# Shaping a minibinder against a DUF721 protein

The starting design was a 94-residue helical minibinder that had no reliably predicted resting place on its target, a DUF721 domain-containing protein from Cystobacterineae. All structures and binding verdicts here came from computer models, not from measurements.

Target sequence: MNVKNERPQGTETVPPPGCEAAVLFEVIWGSLVDLLGTPATATLIRRSLKLAAQNAPELQGISVSRERFEYRLILPPEWRDGTIGTLDGLRAVARELQPLLQELTGPVVVRRLRGIPEVERCRLFPPEDAS

Starting binder: QKFPIPESIIEKTVELFEDEFEELLDDPDVTPEELLKELLEMFRQFLGFFAKNFKDTDFLKEVFRQFLKMLKKMAPRIDIDIQDLYDIFDKLFQ

Computed backbone of the complex, before any changes:
């Protein structure tokens, strides 16, 4: 019954097709950049990462790098190879990001993120009544 | 229909950009001219979002005024041409 270092038991399973954490994180990043611009996106993601990482060790190694005025989302390699737990890590980031976005733009940006099919299918920004 | 923005959203918006500008102001590789250009582009993108989604010009003018106060507070060493900022504002409300 014990979980070894590579095969956890429980509700965390292989993510469904189209719910790869790196792809989804980059979709969210690109959508925020399109809506709010790169500096605001970088700050929101950095703040969300800092808040979420306290309880989500899989977020270690994620950063937003800045070279002058170019910002890039940096994801560790395990976020691209289907490592179990990375999608739940992204959900933890989204949970911290959602109230920041609501305070900044009211419901508009969160609603647009929910309208992205893969974001909705992978439940990154669920309505609060469904949690 | 309008999307109301509470006063706290204006304050949080200002705080968000202050954090970003403080980082850029401390970067020795960023010249004042480069910082001004990035401030103007950031204004265009952010206020453009609000202009597209809101039609309440009085509320949008207050958001713009708070951004001007933030810019002057955060970048006193930057010779910001206030007319460039007004030009951006006018285009957003046409």

Each mutant was made by editing the best binder so far, the incumbent, and was compared with it.

## The binder's helices and a nearby loop

Q45L, in the binder's second helix, was predicted to bind worse. It replaced a polar amide with a hydrophobic side chain, but neither version could be placed on the target with confidence, so no contact explained the decline. Gln45 stayed.

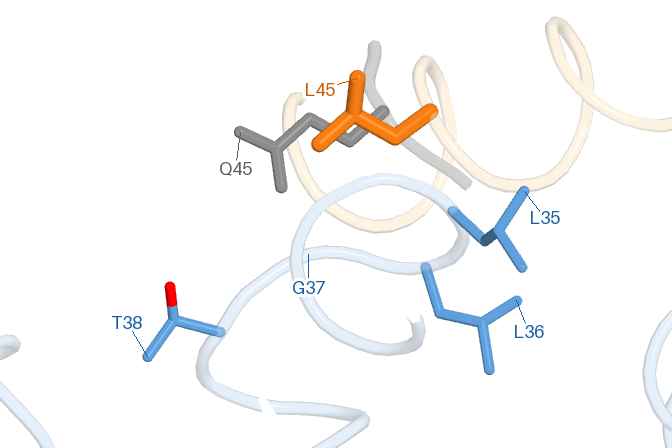
Q45L beside target Leu35, Leu36, Gly37 and Thr38, with the old side chain in gray, the new one in orange and target residues in blue. These views use one predicted model apiece and draw its polar contacts as dashes; the text counts only contacts that most of the models share.

With E20F, in the first helix, predicted affinity rose. The binder now had a defined pose, with Phe20 resting against target Pro39 and Tyr71. Those rings offer broad nonpolar faces, which probably suited a phenyl group better than a carboxylate. This mutant became the incumbent.

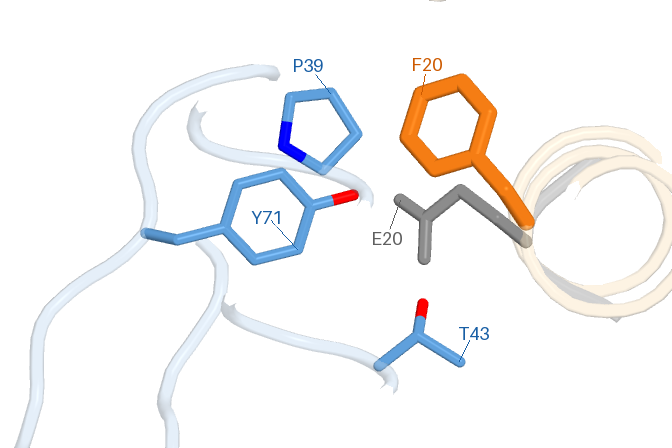
E20F with target Pro39, Thr43 and Tyr71.

The second-helix pair E34P and Q45E was predicted to bind far worse. Binder Glu34 had formed a salt bridge with target Arg68 and leaned on Phe69, while binder Gln45 lay against target Gly37. After the edits, the whole pose became uncertain. Proline cannot make that bridge and constrains the backbone, and a new charge at position 45 may also have been costly. Their effects could not be separated.

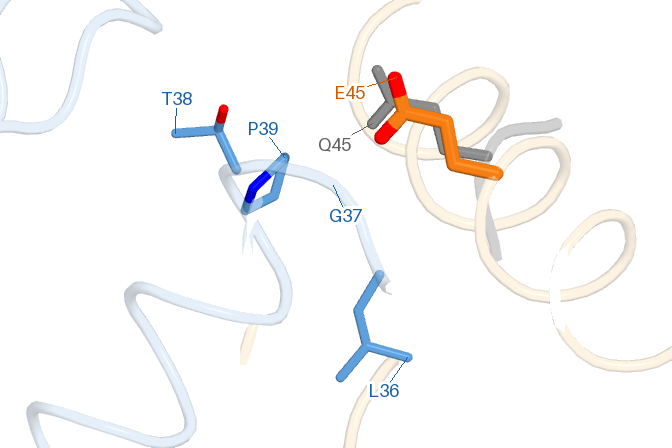
Q45E near target Leu36, Gly37, Thr38 and Pro39.

D56G, in a binder loop, raised predicted affinity sharply and was carried forward. Neither residue made a lasting contact with the target. Elsewhere, binder Phe3 settled onto target Pro107, Val108 and Arg111, while binder Phe50 left target Thr105. Glycine's backbone freedom may have let the binder seat differently, though local contacts offered no explanation.

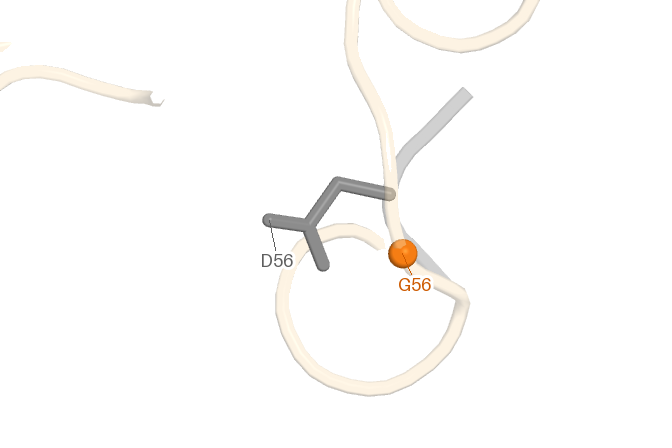
D56G, with no target residue close enough to be drawn.

## Charged contacts and their nonpolar neighbors

E23W, in the first helix, left predicted affinity about level. Binder Glu23 had formed salt bridges with target Arg46 and Arg66 and a hydrogen bond with Tyr71. Tryptophan instead lay against all three, plus target Ala42 and Val64, and binder Glu38 picked up a hydrogen bond to target Tyr71. Broader packing apparently offset the lost charge pairs, and the incumbent stood.

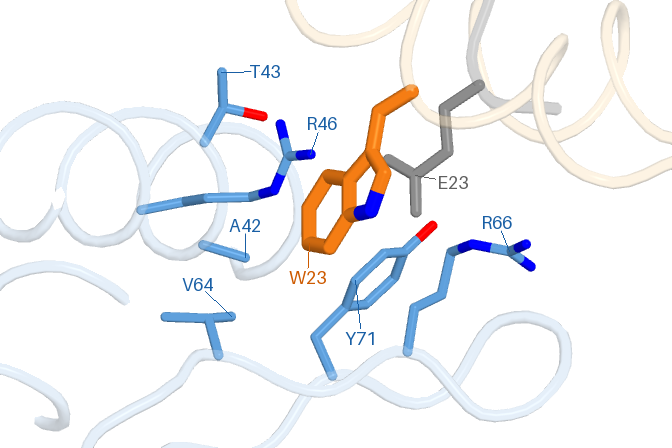
E23W among target Ala42, Arg46, Val64, Arg66 and Tyr71.

A mutant combining K12N and F50I, one edit in each of the first two helices, was predicted to bind far worse. Binder Lys12 had lain along target Glu103 and Leu104, pairing with the glutamate's charge. The shorter, neutral asparagine only grazed them. Binder Phe50 had brushed target Leu104, whereas isoleucine kept no stable contact, and binder Phe46 lost target Ala40. Either edit could have contributed.

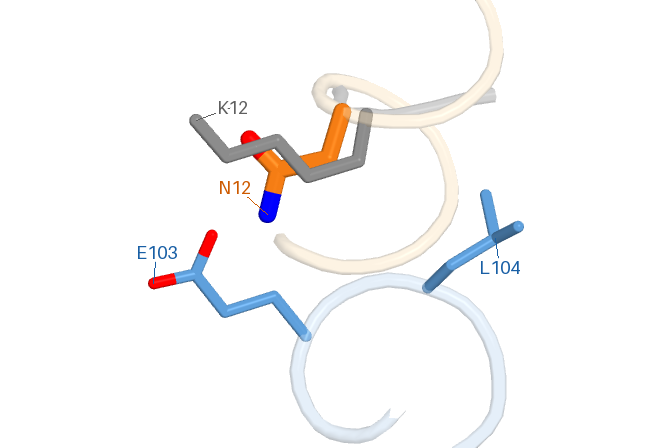
K12N facing target Glu103 and Leu104.

With D29S in a loop and F49Y in the second helix, predicted affinity fell steeply. Binder Ser29 kept the aspartate's backbone hydrogen bond to target Arg68 and added another hydrogen bond to it. Binder Phe49 had nestled among target Leu36, Thr105, Val108 and Val109, but tyrosine met only Leu35 and Val108, and binder Phe3 lost its packing. The hydroxyl may have fitted this largely nonpolar patch poorly, although F49Y was never tested alone.

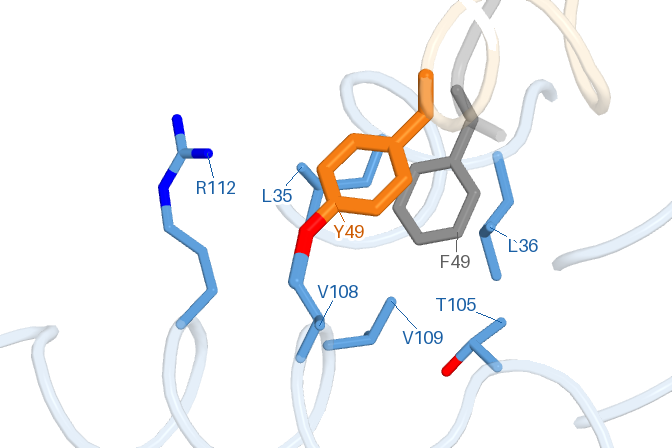
F49Y with target Leu35, Leu36, Thr105, Val108 and Val109.

The loop edit D27S made little difference to predicted binding and was not kept. A salt bridge to target Arg66 became a hydrogen bond, and binder Glu23 also lost its bridge to that arginine. Binder Asp29 formed one instead, suggesting that neighboring acids could cover for each other.

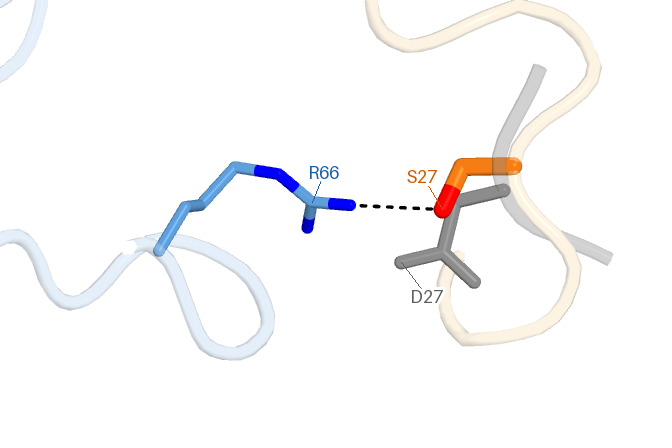
D27S next to target Arg66.

## Around target Pro39, Phe69 and Leu104

F20M, in the first helix, was predicted to bind worse. Methionine kept target Pro39 but lost Tyr71. Other contacts shifted too: binder Ile9 and Leu16 left target Leu104, while binder Pro6 and Phe50 reached Thr105 on the target. A flexible hydrophobic chain seemed an incomplete substitute for a flat ring.

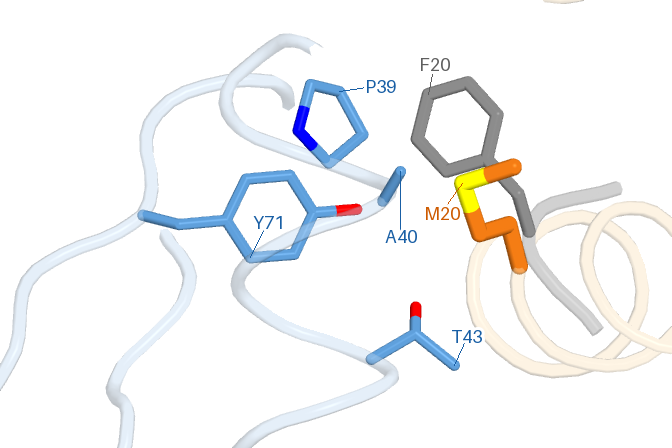
F20M beside target Pro39, Ala40, Thr43 and Tyr71.

E38L, in the second helix, lowered predicted affinity. Leucine touched target Phe69 just as glutamate had. Some packing appeared elsewhere, but binder Glu23 lost its salt bridge to target Arg66, and binder Ile9 and Leu16 lost target Leu104 and Ala40, respectively. The cost may have come from those shifts along the first helix.

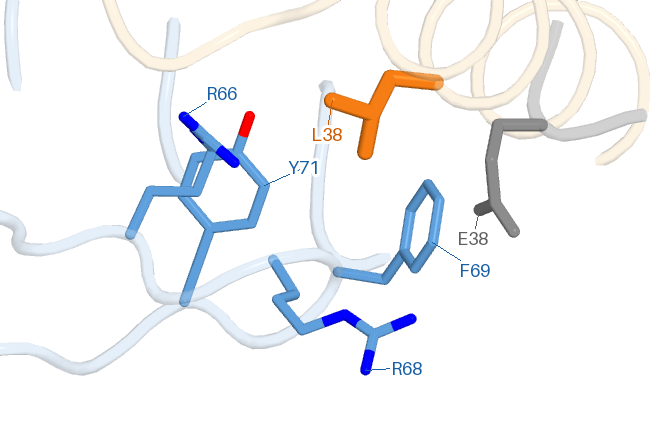
E38L near target Arg66, Arg68, Phe69 and Tyr71.

The first-helix mutant K12H was predicted to bind worse. Histidine still touched target Glu103, but the salt bridge and the contact with target Leu104 were gone. Shorter than lysine and mostly uncharged at neutral pH, it probably lacked the same things as asparagine: reach and a positive tip.

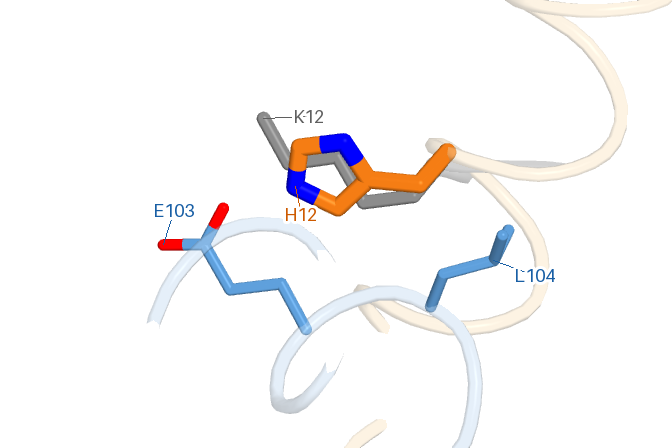
K12H opposite target Glu103 and Leu104.

F46Y, in the second helix, caused a large fall in predicted affinity. Binder Phe46 had sat against target Leu36, Ala40 and Leu104, whereas tyrosine merely skimmed the two leucines. The only chemical difference was a hydroxyl, which suggested that this nonpolar spot had neither room nor a hydrogen-bonding partner for it.

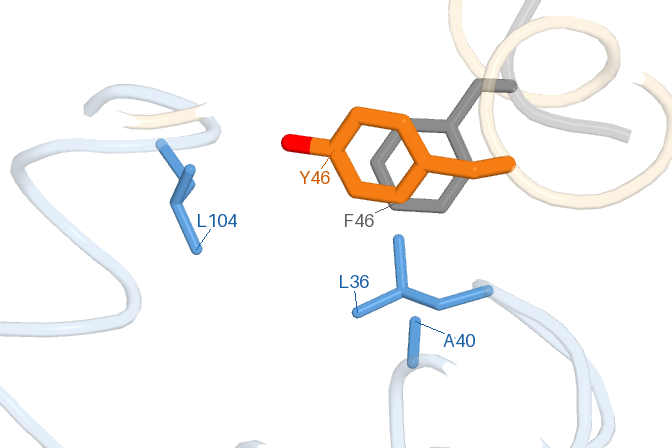
F46Y among target Leu36, Ala40 and Leu104.

Pairing the reversion F20E with M42F in the second helix gave a mutant predicted to bind far worse. Binder Glu20 gained a salt bridge to target Arg46 and a hydrogen bond to Tyr71, but gave up Pro39. Binder Met42 had covered target Pro39 and Ala40, while phenylalanine reached only the proline, and binder Phe3 came away from its patch. The new polar contacts apparently could not repay the lost packing, though each edit's share was unclear.

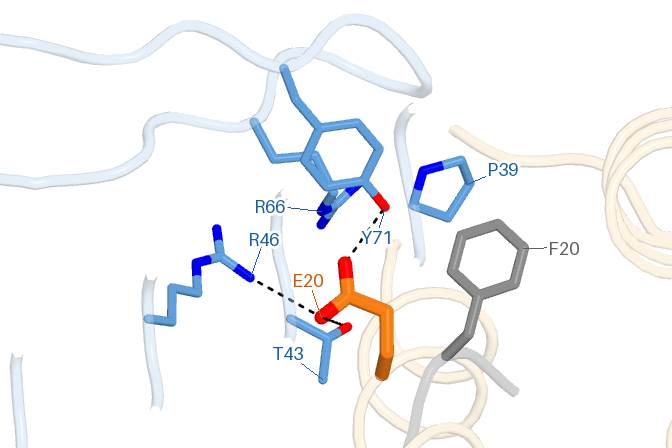
F20E with target Pro39, Thr43, Arg46, Arg66 and Tyr71.

## The flanks at target Val108 and Phe69

F3D, near the binder's N-terminus, together with E38M, was predicted to bind about as well as the incumbent. Binder Asp3 lost target Pro107, kept Val108 and exchanged packing against Arg111 for a salt bridge, plausibly an even trade. Binder Met38 still touched target Phe69. The edits might also have had opposing effects, and neither was kept.

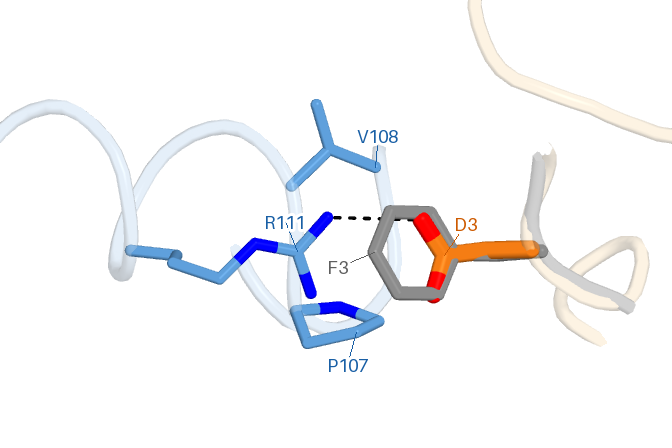
F3D beside target Pro107, Val108 and Arg111.

With A51K and N53Y, late in the second helix, predicted affinity rose, and both edits entered the incumbent. Position 51 had no persistent target contact before or after. Binder Asn53 had touched only target Val108, while tyrosine also reached Leu35 and Arg112 and hydrogen-bonded to the arginine. Binder Leu16 lost target Leu104. Having partners for both ring and hydroxyl made Tyr53 a plausible contributor, but no mutant isolated it.

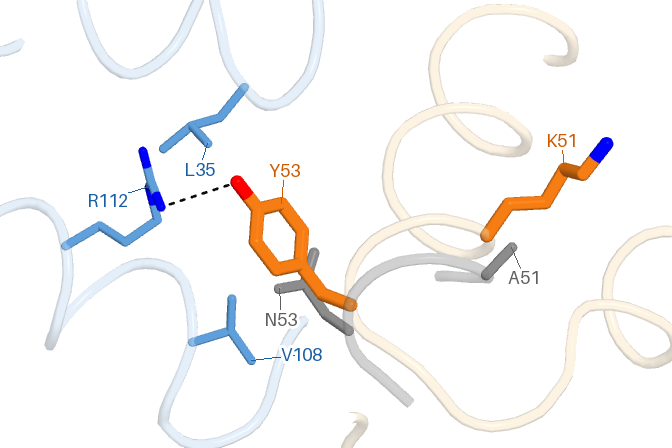
N53Y and A51K, with target Leu35, Val108 and Arg112.

E38N, in the second helix, was predicted to bind worse than this new incumbent. Asparagine preserved the contact with target Phe69. Elsewhere, binder Tyr53 slipped off target Leu35 and binder Asp27 gained packing against target Arg66. These small shifts did not clearly explain the decline.

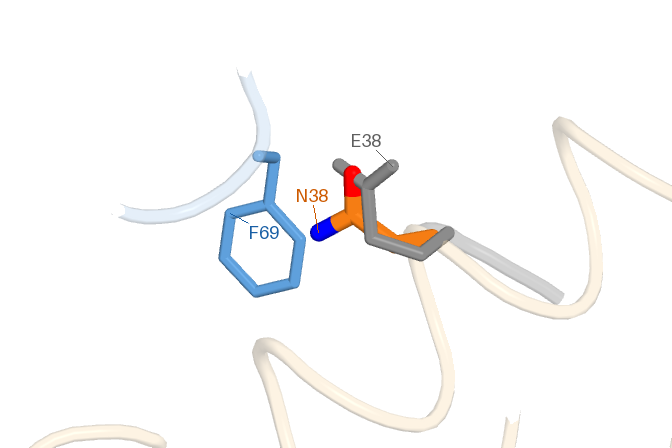
E38N next to target Phe69.

## The whole interface

The best design carried E20F, A51K, N53Y and D56G. It had a confidently modeled interface and was predicted to bind far better than the start.

Final binder: QKFPIPESIIEKTVELFEDFFEELLDDPDVTPEELLKELLEMFRQFLGFFKKYFKGTDFLKEVFRQFLKMLKKMAPRIDIDIQDLYDIFDKLFQ

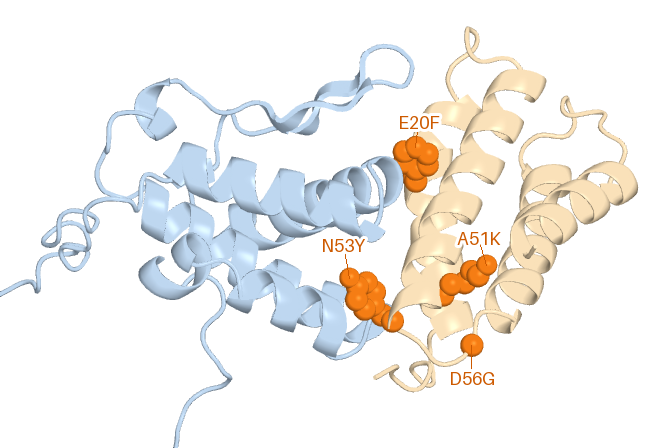
The final complex, with the target in pale blue, the binder in pale orange and side chains that differ from the start as orange spheres.

The predictions favored a nonpolar center. Binder Leu16, Phe20 and Met42 covered the target helix around Pro39 and Ala40, with a ring at position 20 doing better than methionine or glutamate. Binder Phe46 and Phe49 spanned the patch around target Leu36, Leu104 and Val108, supported by binder Ile9 and Phe54. Tyrosine was disfavored at 46 and possibly at 49, yet accompanied a gain at 53, where target Arg112 offered a hydrogen bond. Away from the contact surface, glycine was strongly preferred to aspartate at 56.

Around that center, the models favored complementary charges: binder Lys12 for target Glu103, and binder Asp19, Glu23, Asp27 and Glu34 for target Arg46, Arg47, Arg66 and Arg68. Binder positions 3, 23 and 27 tolerated alternatives that still engaged their arginines. The predictions argued against shorter, neutral residues at 12, leucine or asparagine at 38, and the combination of proline at 34 with glutamate at 45.